Changes to an antibody Fv against a bacterial RNA-binding S4 domain-containing protein

Target sequence: MNENIRIDKWLWAARFFKTRSLACEAIDKGKVKLGGERVKPARNVKPGDKLDIDNGSDEWQVLVLGLSGKREAAPIARTLYEESAASIARRLAEQERRQLFREPGADFKGRPTKRDRRQWDRATGDE

Starting Fv (heavy chain H: and light chain L:, each numbered sequentially): VH: QVQLVQSGAEVKKPGASVKVSCKASGYTFTYYPMHWVRQAPGQGLEWMGYIMPYSGSTKYNEKFKGKATMTSDTSASTAYMELSSLRSDDTAVYYCARFGSDSSSFEYWGQGTTVTVSS VL: DIVMTQSPSTLSASVGDRVTITCKASQSIDNYLAWYQQKPGKAPKLLISDATKLQSGVPSRFSGSGSGTEFTLTISSLQPDDFATYFCQQYYSILWTFGQGTKLEIK

Structure prediction before any mutation:
Amino acid sequence: MNENIRIDKWLWAARFFKTRSLACEAIDKGKVKLGGERVKPARNVKPGDKLDIDNGSDEWQVLVLGLSGKREAAPIARTLYEESAASIARRLAEQERRQLFREPGADFKGRPTKRDRRQWDRATGDE
Amino acid sequence: QVQLVQSGAEVKKPGASVKVSCKASGYTFTYYPMHWVRQAPGQGLEWMGYIMPYSGSTKYNEKFKGKATMTSDTSASTAYMELSSLRSDDTAVYYCARFGSDSSSFEYWGQGTTVTVSS
Amino acid sequence: DIVMTQSPSTLSASVGDRVTITCKASQSIDNYLAWYQQKPGKAPKLLISDATKLQSGVPSRFSGSGSGTEFTLTISSLQPDDFATYFCQQYYSILWTFGQGTKLEIK
């Protein structure tokens, strides 16, 4: 039984990347950080690890809650991690901003506030 | 090897409570959620909920909210489930269970704890 | 909730028979289905995951098939050790649900 899970496998299992090869490629390009630092694809992850993930379409900040080496359906895969409040707010603000750019004349709305960044630490620290 | 060893059978009167334990060995306890599944006599299996031992976060089947409380002691590698305000229809075998690391289903099961509620 | 319905509820068969147990899901669950065997007084034992994937140590006479909403567990040549209750379980959605069980009895 292998209890240790590599970060490249975990990212694929949690559905951040469609394939393990894409996860490895993103890690090698510095698109994935653990504790703020670049890592190798073979780095093992554990619950409590804080990951910054750029999967090409969105930027994520997540706390690892559990391990899996199996790519599950999306509802199950989402149980493996908890996204920070700041990360959620940032992704929603970017979605709103992209909508405003597509509708000329609408007020331009910016990125999440610095308060959103601080919320990440509270959300992960309380769990 | 992964092993889940549960506490022994319990006989309780209505209105009492019971706390079932599940001691894990053969893996790092905080790495995987611990699930609880019940089986009433002659009946099928019902998923009750899980606990994430690292964070203490829980998720309950709504049917068991208010009845079951799941906790863990990471220093003892032990999960707990407390059943409150016991009724005769809480009589069942209660299992702890865990997914396999490369499996999408319950690969590991405790031996079960029989809880009998009778007046 | 995803309701899992098994048929038959009870099946009588003889050693050497080929038996088939069916599980139907109330919505598509792709291949996110497991089969378990349970003997009296014992915990369930995982036989098959992902609808068709035989677990290590499970005899090759067991096989699973199906996808979407209809799934089948087959025992190709029934052995004395196979008399037990069998459950299917979906893991497509978090509210993990089981079929009501099929009791396989000796004829």

None of these binders was made or assayed; all structures and binding effects are predictions.

1. The binder was altered by H:S101I, at a CDR-H3 serine whose backbone hydrogen-bonded to that of target G69. Its predicted grip was thereby greatly tightened. The isoleucine kept that bond and packed against target M1, while H:M52 lost touch with target L65. A larger nonpolar side chain probably buried more of the target's N-terminal surface. This became the working design.

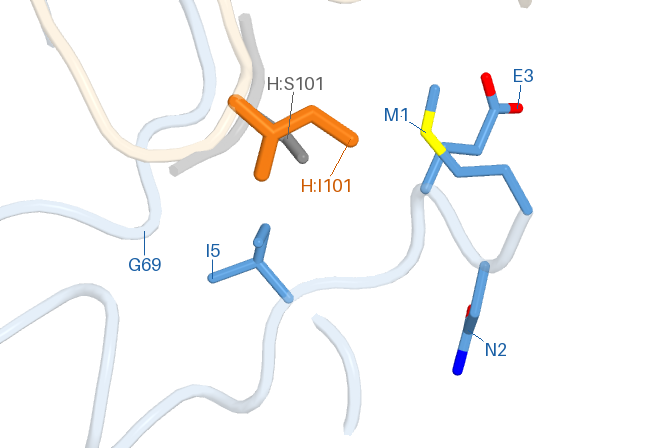
H:S101I, with the old side chain in gray, the new one in orange, and target M1, E3, I5 and G69 in blue. Each close-up shows one of several predicted models, with close polar atoms joined by dashes; the discussion ignores those that don't recur across predictions.

2. The next design was tagged H:M52N + H:I101S; the CDR-H2 methionine had touched target T79, and the isoleucine target M1 and G69. It was predicted to bind far less readily, and no reliable pose emerged. Undoing the previous gain may have been explanation enough, so the asparagine's share remained unknown.

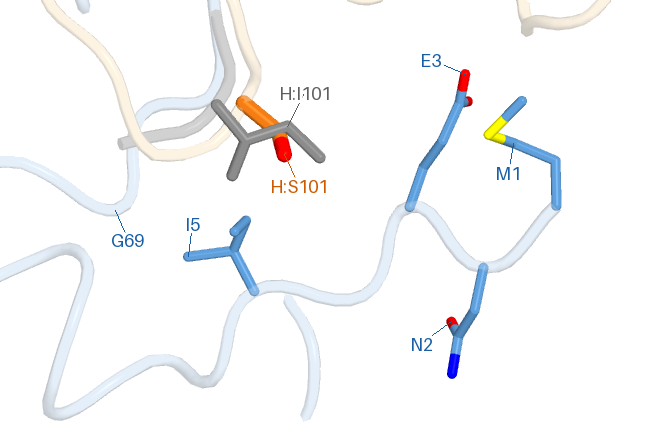
H:I101S beside target M1, E3, I5 and G69.

3. H:Y31T replaced a CDR-H1 tyrosine that lay against target E3, K46, P47 and L67 and shared a backbone hydrogen bond with the last. What it did to computed binding, relative to the working design, was reduce it sharply. The complex could not be placed with confidence. A short, branched side chain was probably a poor substitute for a ring spanning this patch.

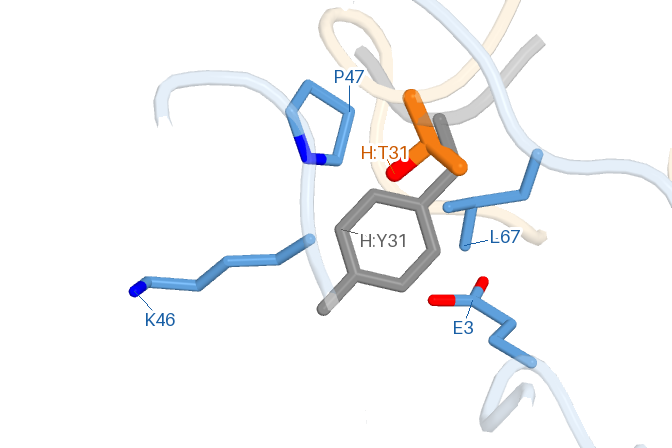
H:Y31T beside target E3, K46, P47 and L67.

4. H:M52N + H:Y54N changed two CDR-H2 residues, the first resting on target T79 and the second on target P47 and G48. Basically, the pair pushed predicted binding far downward. There was no dependable pose to inspect. Small polar amides may have covered these surfaces poorly, though neither change could be blamed individually.

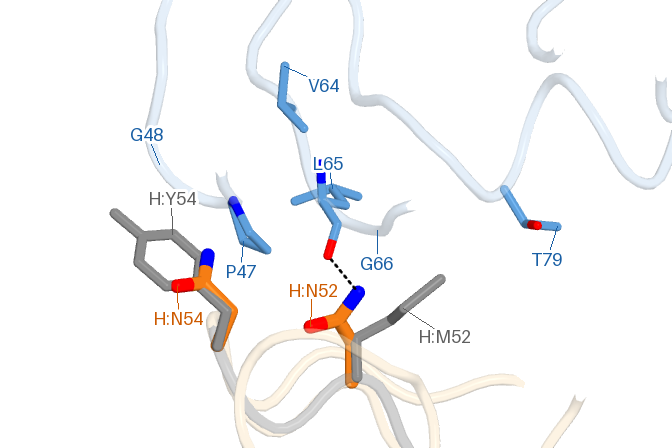
H:M52N + H:Y54N near target P47, G48, L65 and T79.

5. H:Y54K put lysine in place of the ring over target P47 and G48. Taken on its own, it appeared to disfavor modelled binding strongly, and the binding geometry was uncertain. Proline and glycine offer a shallow, uncharged surface that likely suited a flat ring better than a flexible, charged chain.

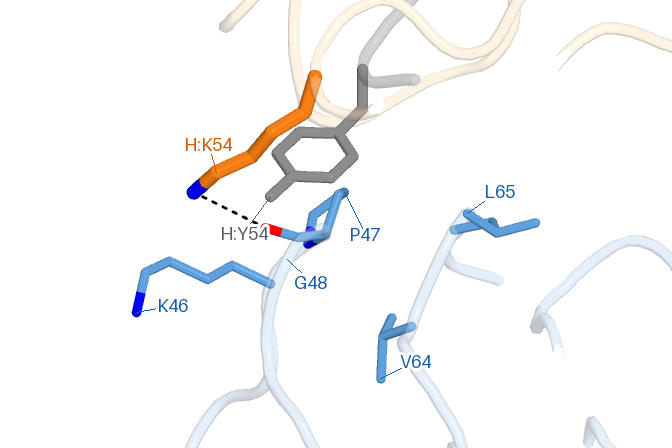
H:Y54K near target K46, P47 and G48.

6. H:Y31W enlarged the ring that met target E3, K46, P47 and L67. The predicted grip neither tightened nor loosened appreciably, and the working design kept tyrosine. Tryptophan covered target N2, K46, P47 and L67 without the backbone bond. Target E3 traded its hydrogen bonds with H:T28 for one with H:Y32 and a salt bridge with H:R98. H:M52 regained target L65, while H:Y32 left target L67. These gains and losses plausibly cancelled.

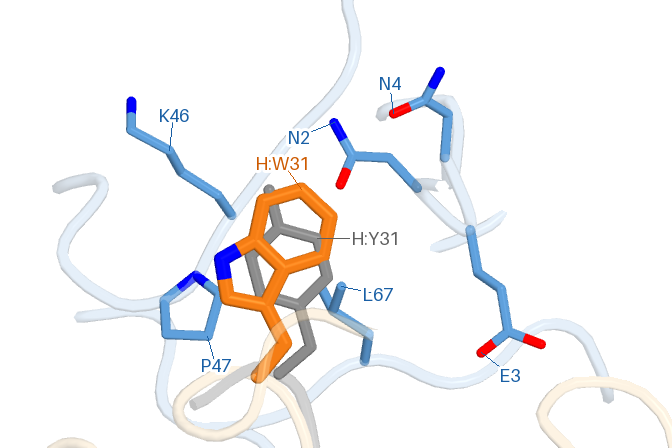
H:Y31W beside target N2, E3, K46, P47 and L67.

7. The binder was altered by H:S103A + L:Y32W. The CDR-H3 serine had grazed target K70, and the CDR-L1 tyrosine had lain against target E72 and A73. The computed grip was thereby much loosened. Alanine only brushed target K70 and E72, tryptophan kept the tyrosine's partners, and L:I94 slipped off target P75. These small shifts did not explain so large a drop or show which change caused it.

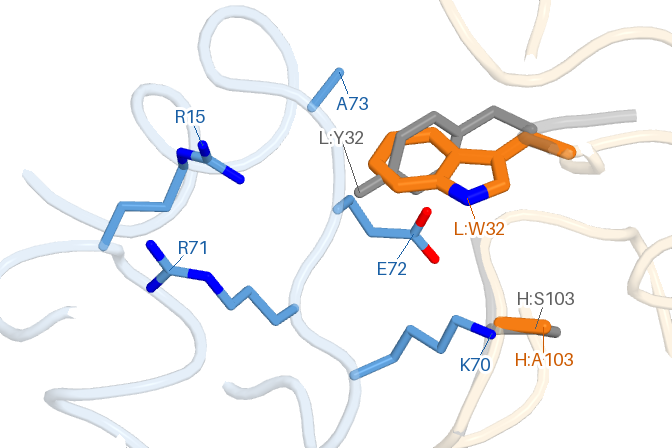
H:S103A + L:Y32W near target K70, E72 and A73.

8. The design tagged H:Y31K + L:I94G replaced the tyrosine on target E3, K46, P47 and L67 and a CDR-L3 isoleucine on target P75 and T79. It was expected to bind much less readily and gave no trustworthy pose. Packing was probably lost at both sites, but their contributions could not be separated.

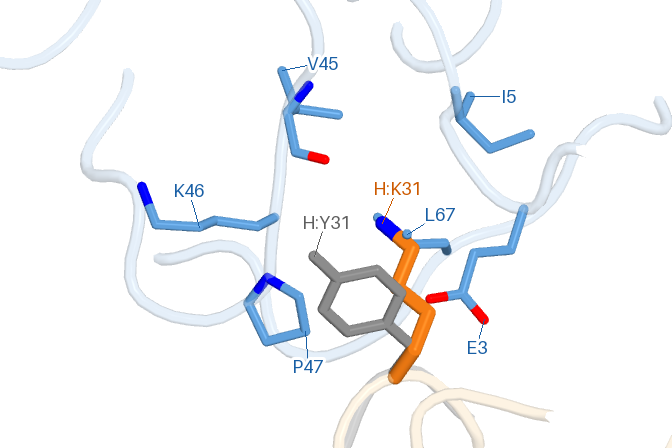
H:Y31K, laid onto the earlier design's pose, beside target E3, K46, P47 and L67.

9. L:I94Y changed only the isoleucine that met P75 and T79 on a target helix. What this did to predicted binding was reduce it. Tyrosine made just glancing contact with target P75 and I76, suggesting that a compact aliphatic group fitted the helix face better than a long ring.

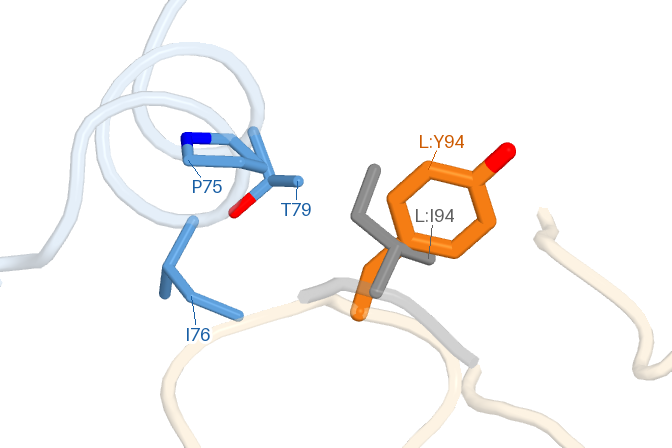
L:I94Y beside target P75, I76 and T79.

10. L:S93R lengthened the neighboring CDR-L3 serine, which had skimmed target P75 and I76. Basically, it pushed computed binding downward. Arginine settled against target P75 as L:I94 lost that contact, and H:M52 reached target L65. The arginine may have displaced a better nonpolar partner for the proline. The working design still carried only H:S101I.

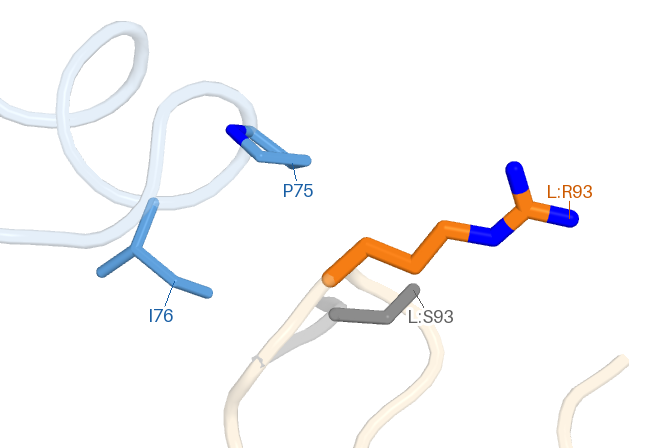
L:S93R beside target P75 and I76.

11. H:D102E extended a CDR-H3 aspartate that formed a salt bridge with target K9. Taken on its own, it appeared to favor predicted binding, and it joined the working design. Glutamate kept the bridge and added packing against target G69. H:I101 gained target S68, H:S104 gained target K70, and L:Y32 hydrogen-bonded to the backbone of target A73. Against this, target L67 lost its backbone bond with H:Y31 and its packing with H:Y32, and H:Y50 left target T79. The extra methylene perhaps let the loop sit more snugly while preserving the charge pair.

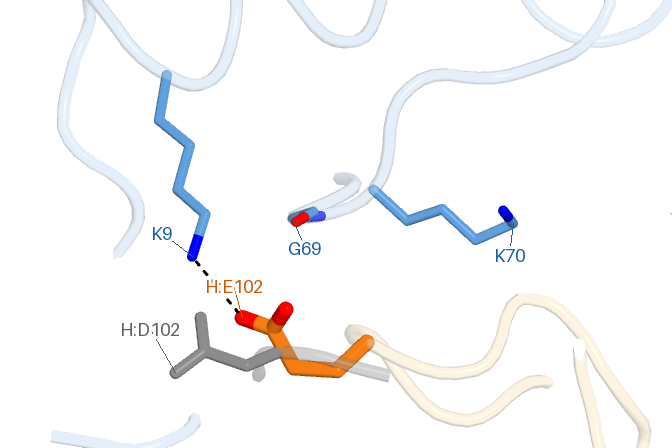
H:D102E beside target K9, G69 and K70.

12. H:S104A removed the hydroxyl from a CDR-H3 serine that touched target K70 and hydrogen-bonded to target E72. The modelled grip loosened relative to the new working design. Alanine still met target K70, but the hydrogen bond was gone, as was the one from L:Y32 to target A73. Renewed contact between H:M52 and target L65 apparently could not offset these polar losses.

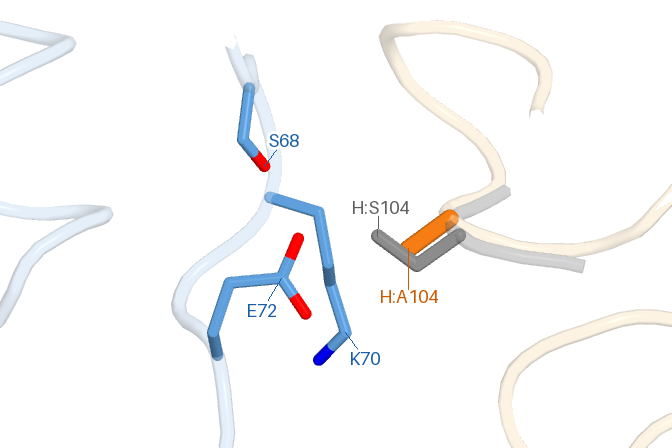
H:S104A beside target S68, K70 and E72.

13. The binder was altered by H:Y31A, removing the ring from target E3, K46, P47 and L67. Its predicted grip was thereby loosened. Alanine held only target P47 and L67, though the backbone bond to the latter returned. H:T28 lost its bonds to target E3, while H:R98 formed a salt bridge there and H:Y32 met target E3 and L67. These shifts seemed to compensate only partly for the ring. Threonine had cost more, albeit in an earlier background, so size was probably not the only factor.

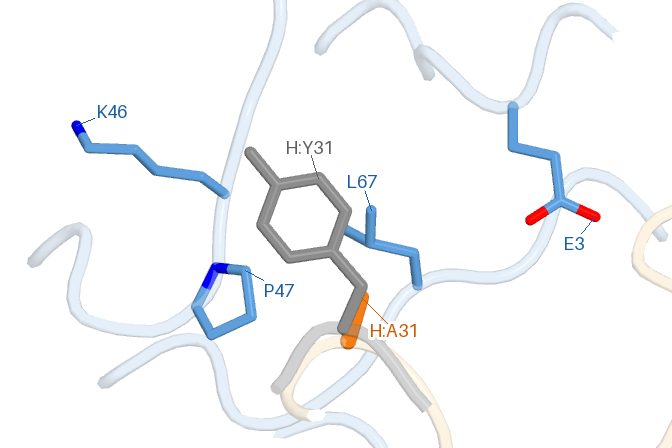
H:Y31A beside target E3, K46, P47 and L67.

14. The design tagged H:F99P + H:I101L changed two CDR-H3 residues. The phenylalanine had no persistent target contact; the isoleucine by now touched target I5 and S68 and retained its backbone bond to target G69. The binder was predicted to bind more readily, and both changes were kept. Leucine preserved those contacts and added target E3 and L67, while proline made no lasting contact. H:V2 reached target M1, H:Y31 recovered its backbone bond, and H:Y50 replaced H:M52 on target T79. H:S104 left target K70, and L:Y32 lost a bond to the backbone of target R71. Leucine may have fitted better, or proline may have shaped the loop; neither was tried alone.

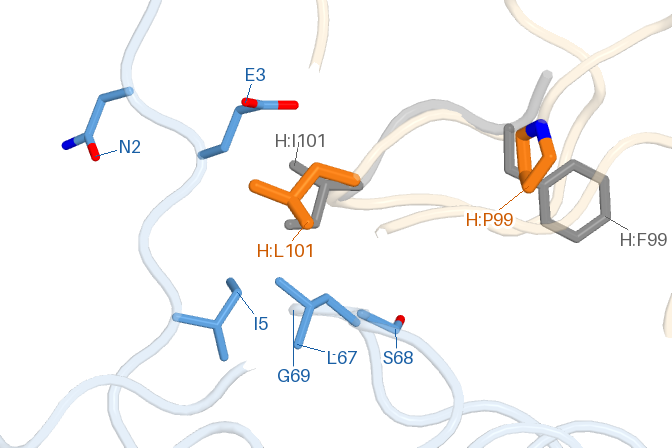
H:F99P + H:I101L near target E3, I5, L67, S68 and G69.

The best design overall was design 14, which differed from the start by H:F99P + H:S101L + H:D102E. It had a confidently modelled interface and was predicted to bind far better than the starting Fv.

Final sequence: VH: QVQLVQSGAEVKKPGASVKVSCKASGYTFTYYPMHWVRQAPGQGLEWMGYIMPYSGSTKYNEKFKGKATMTSDTSASTAYMELSSLRSDDTAVYYCARPGLESSSFEYWGQGTTVTVSS VL: DIVMTQSPSTLSASVGDRVTITCKASQSIDNYLAWYQQKPGKAPKLLISDATKLQSGVPSRFSGSGSGTEFTLTISSLQPDDFATYFCQQYYSILWTFGQGTKLEIK

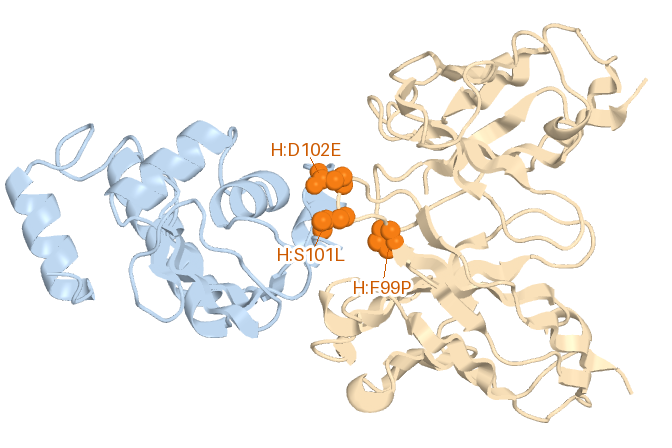
The whole final complex, with the target in pale blue, the binder in pale orange, and side chains that differ from the start as orange spheres.

The predictions favored a CDR-H3 fitted along the target loop from L67 to E72. That meant a sizeable aliphatic side chain at H:101, with its backbone bonded to target G69; glutamate at H:102, paired with target K9; and a hydroxyl at H:104 for target E72. Proline at H:99 was supported only together with leucine at H:101.

Around that loop, they favored aromatic rings near target P47, with tyrosine or tryptophan at H:31 and tyrosine at H:54. The target helix bearing P75 and T79 was best served by isoleucine at L:94 beside a small serine at L:93. They disfavored serine at H:101, threonine or alanine at H:31, lysine at H:54, alanine at H:104, arginine at L:93 and tyrosine at L:94. H:M52N, H:Y31K, H:S103A, L:Y32W and L:I94G appeared only in pairs that fared poorly, so their individual costs remained unresolved.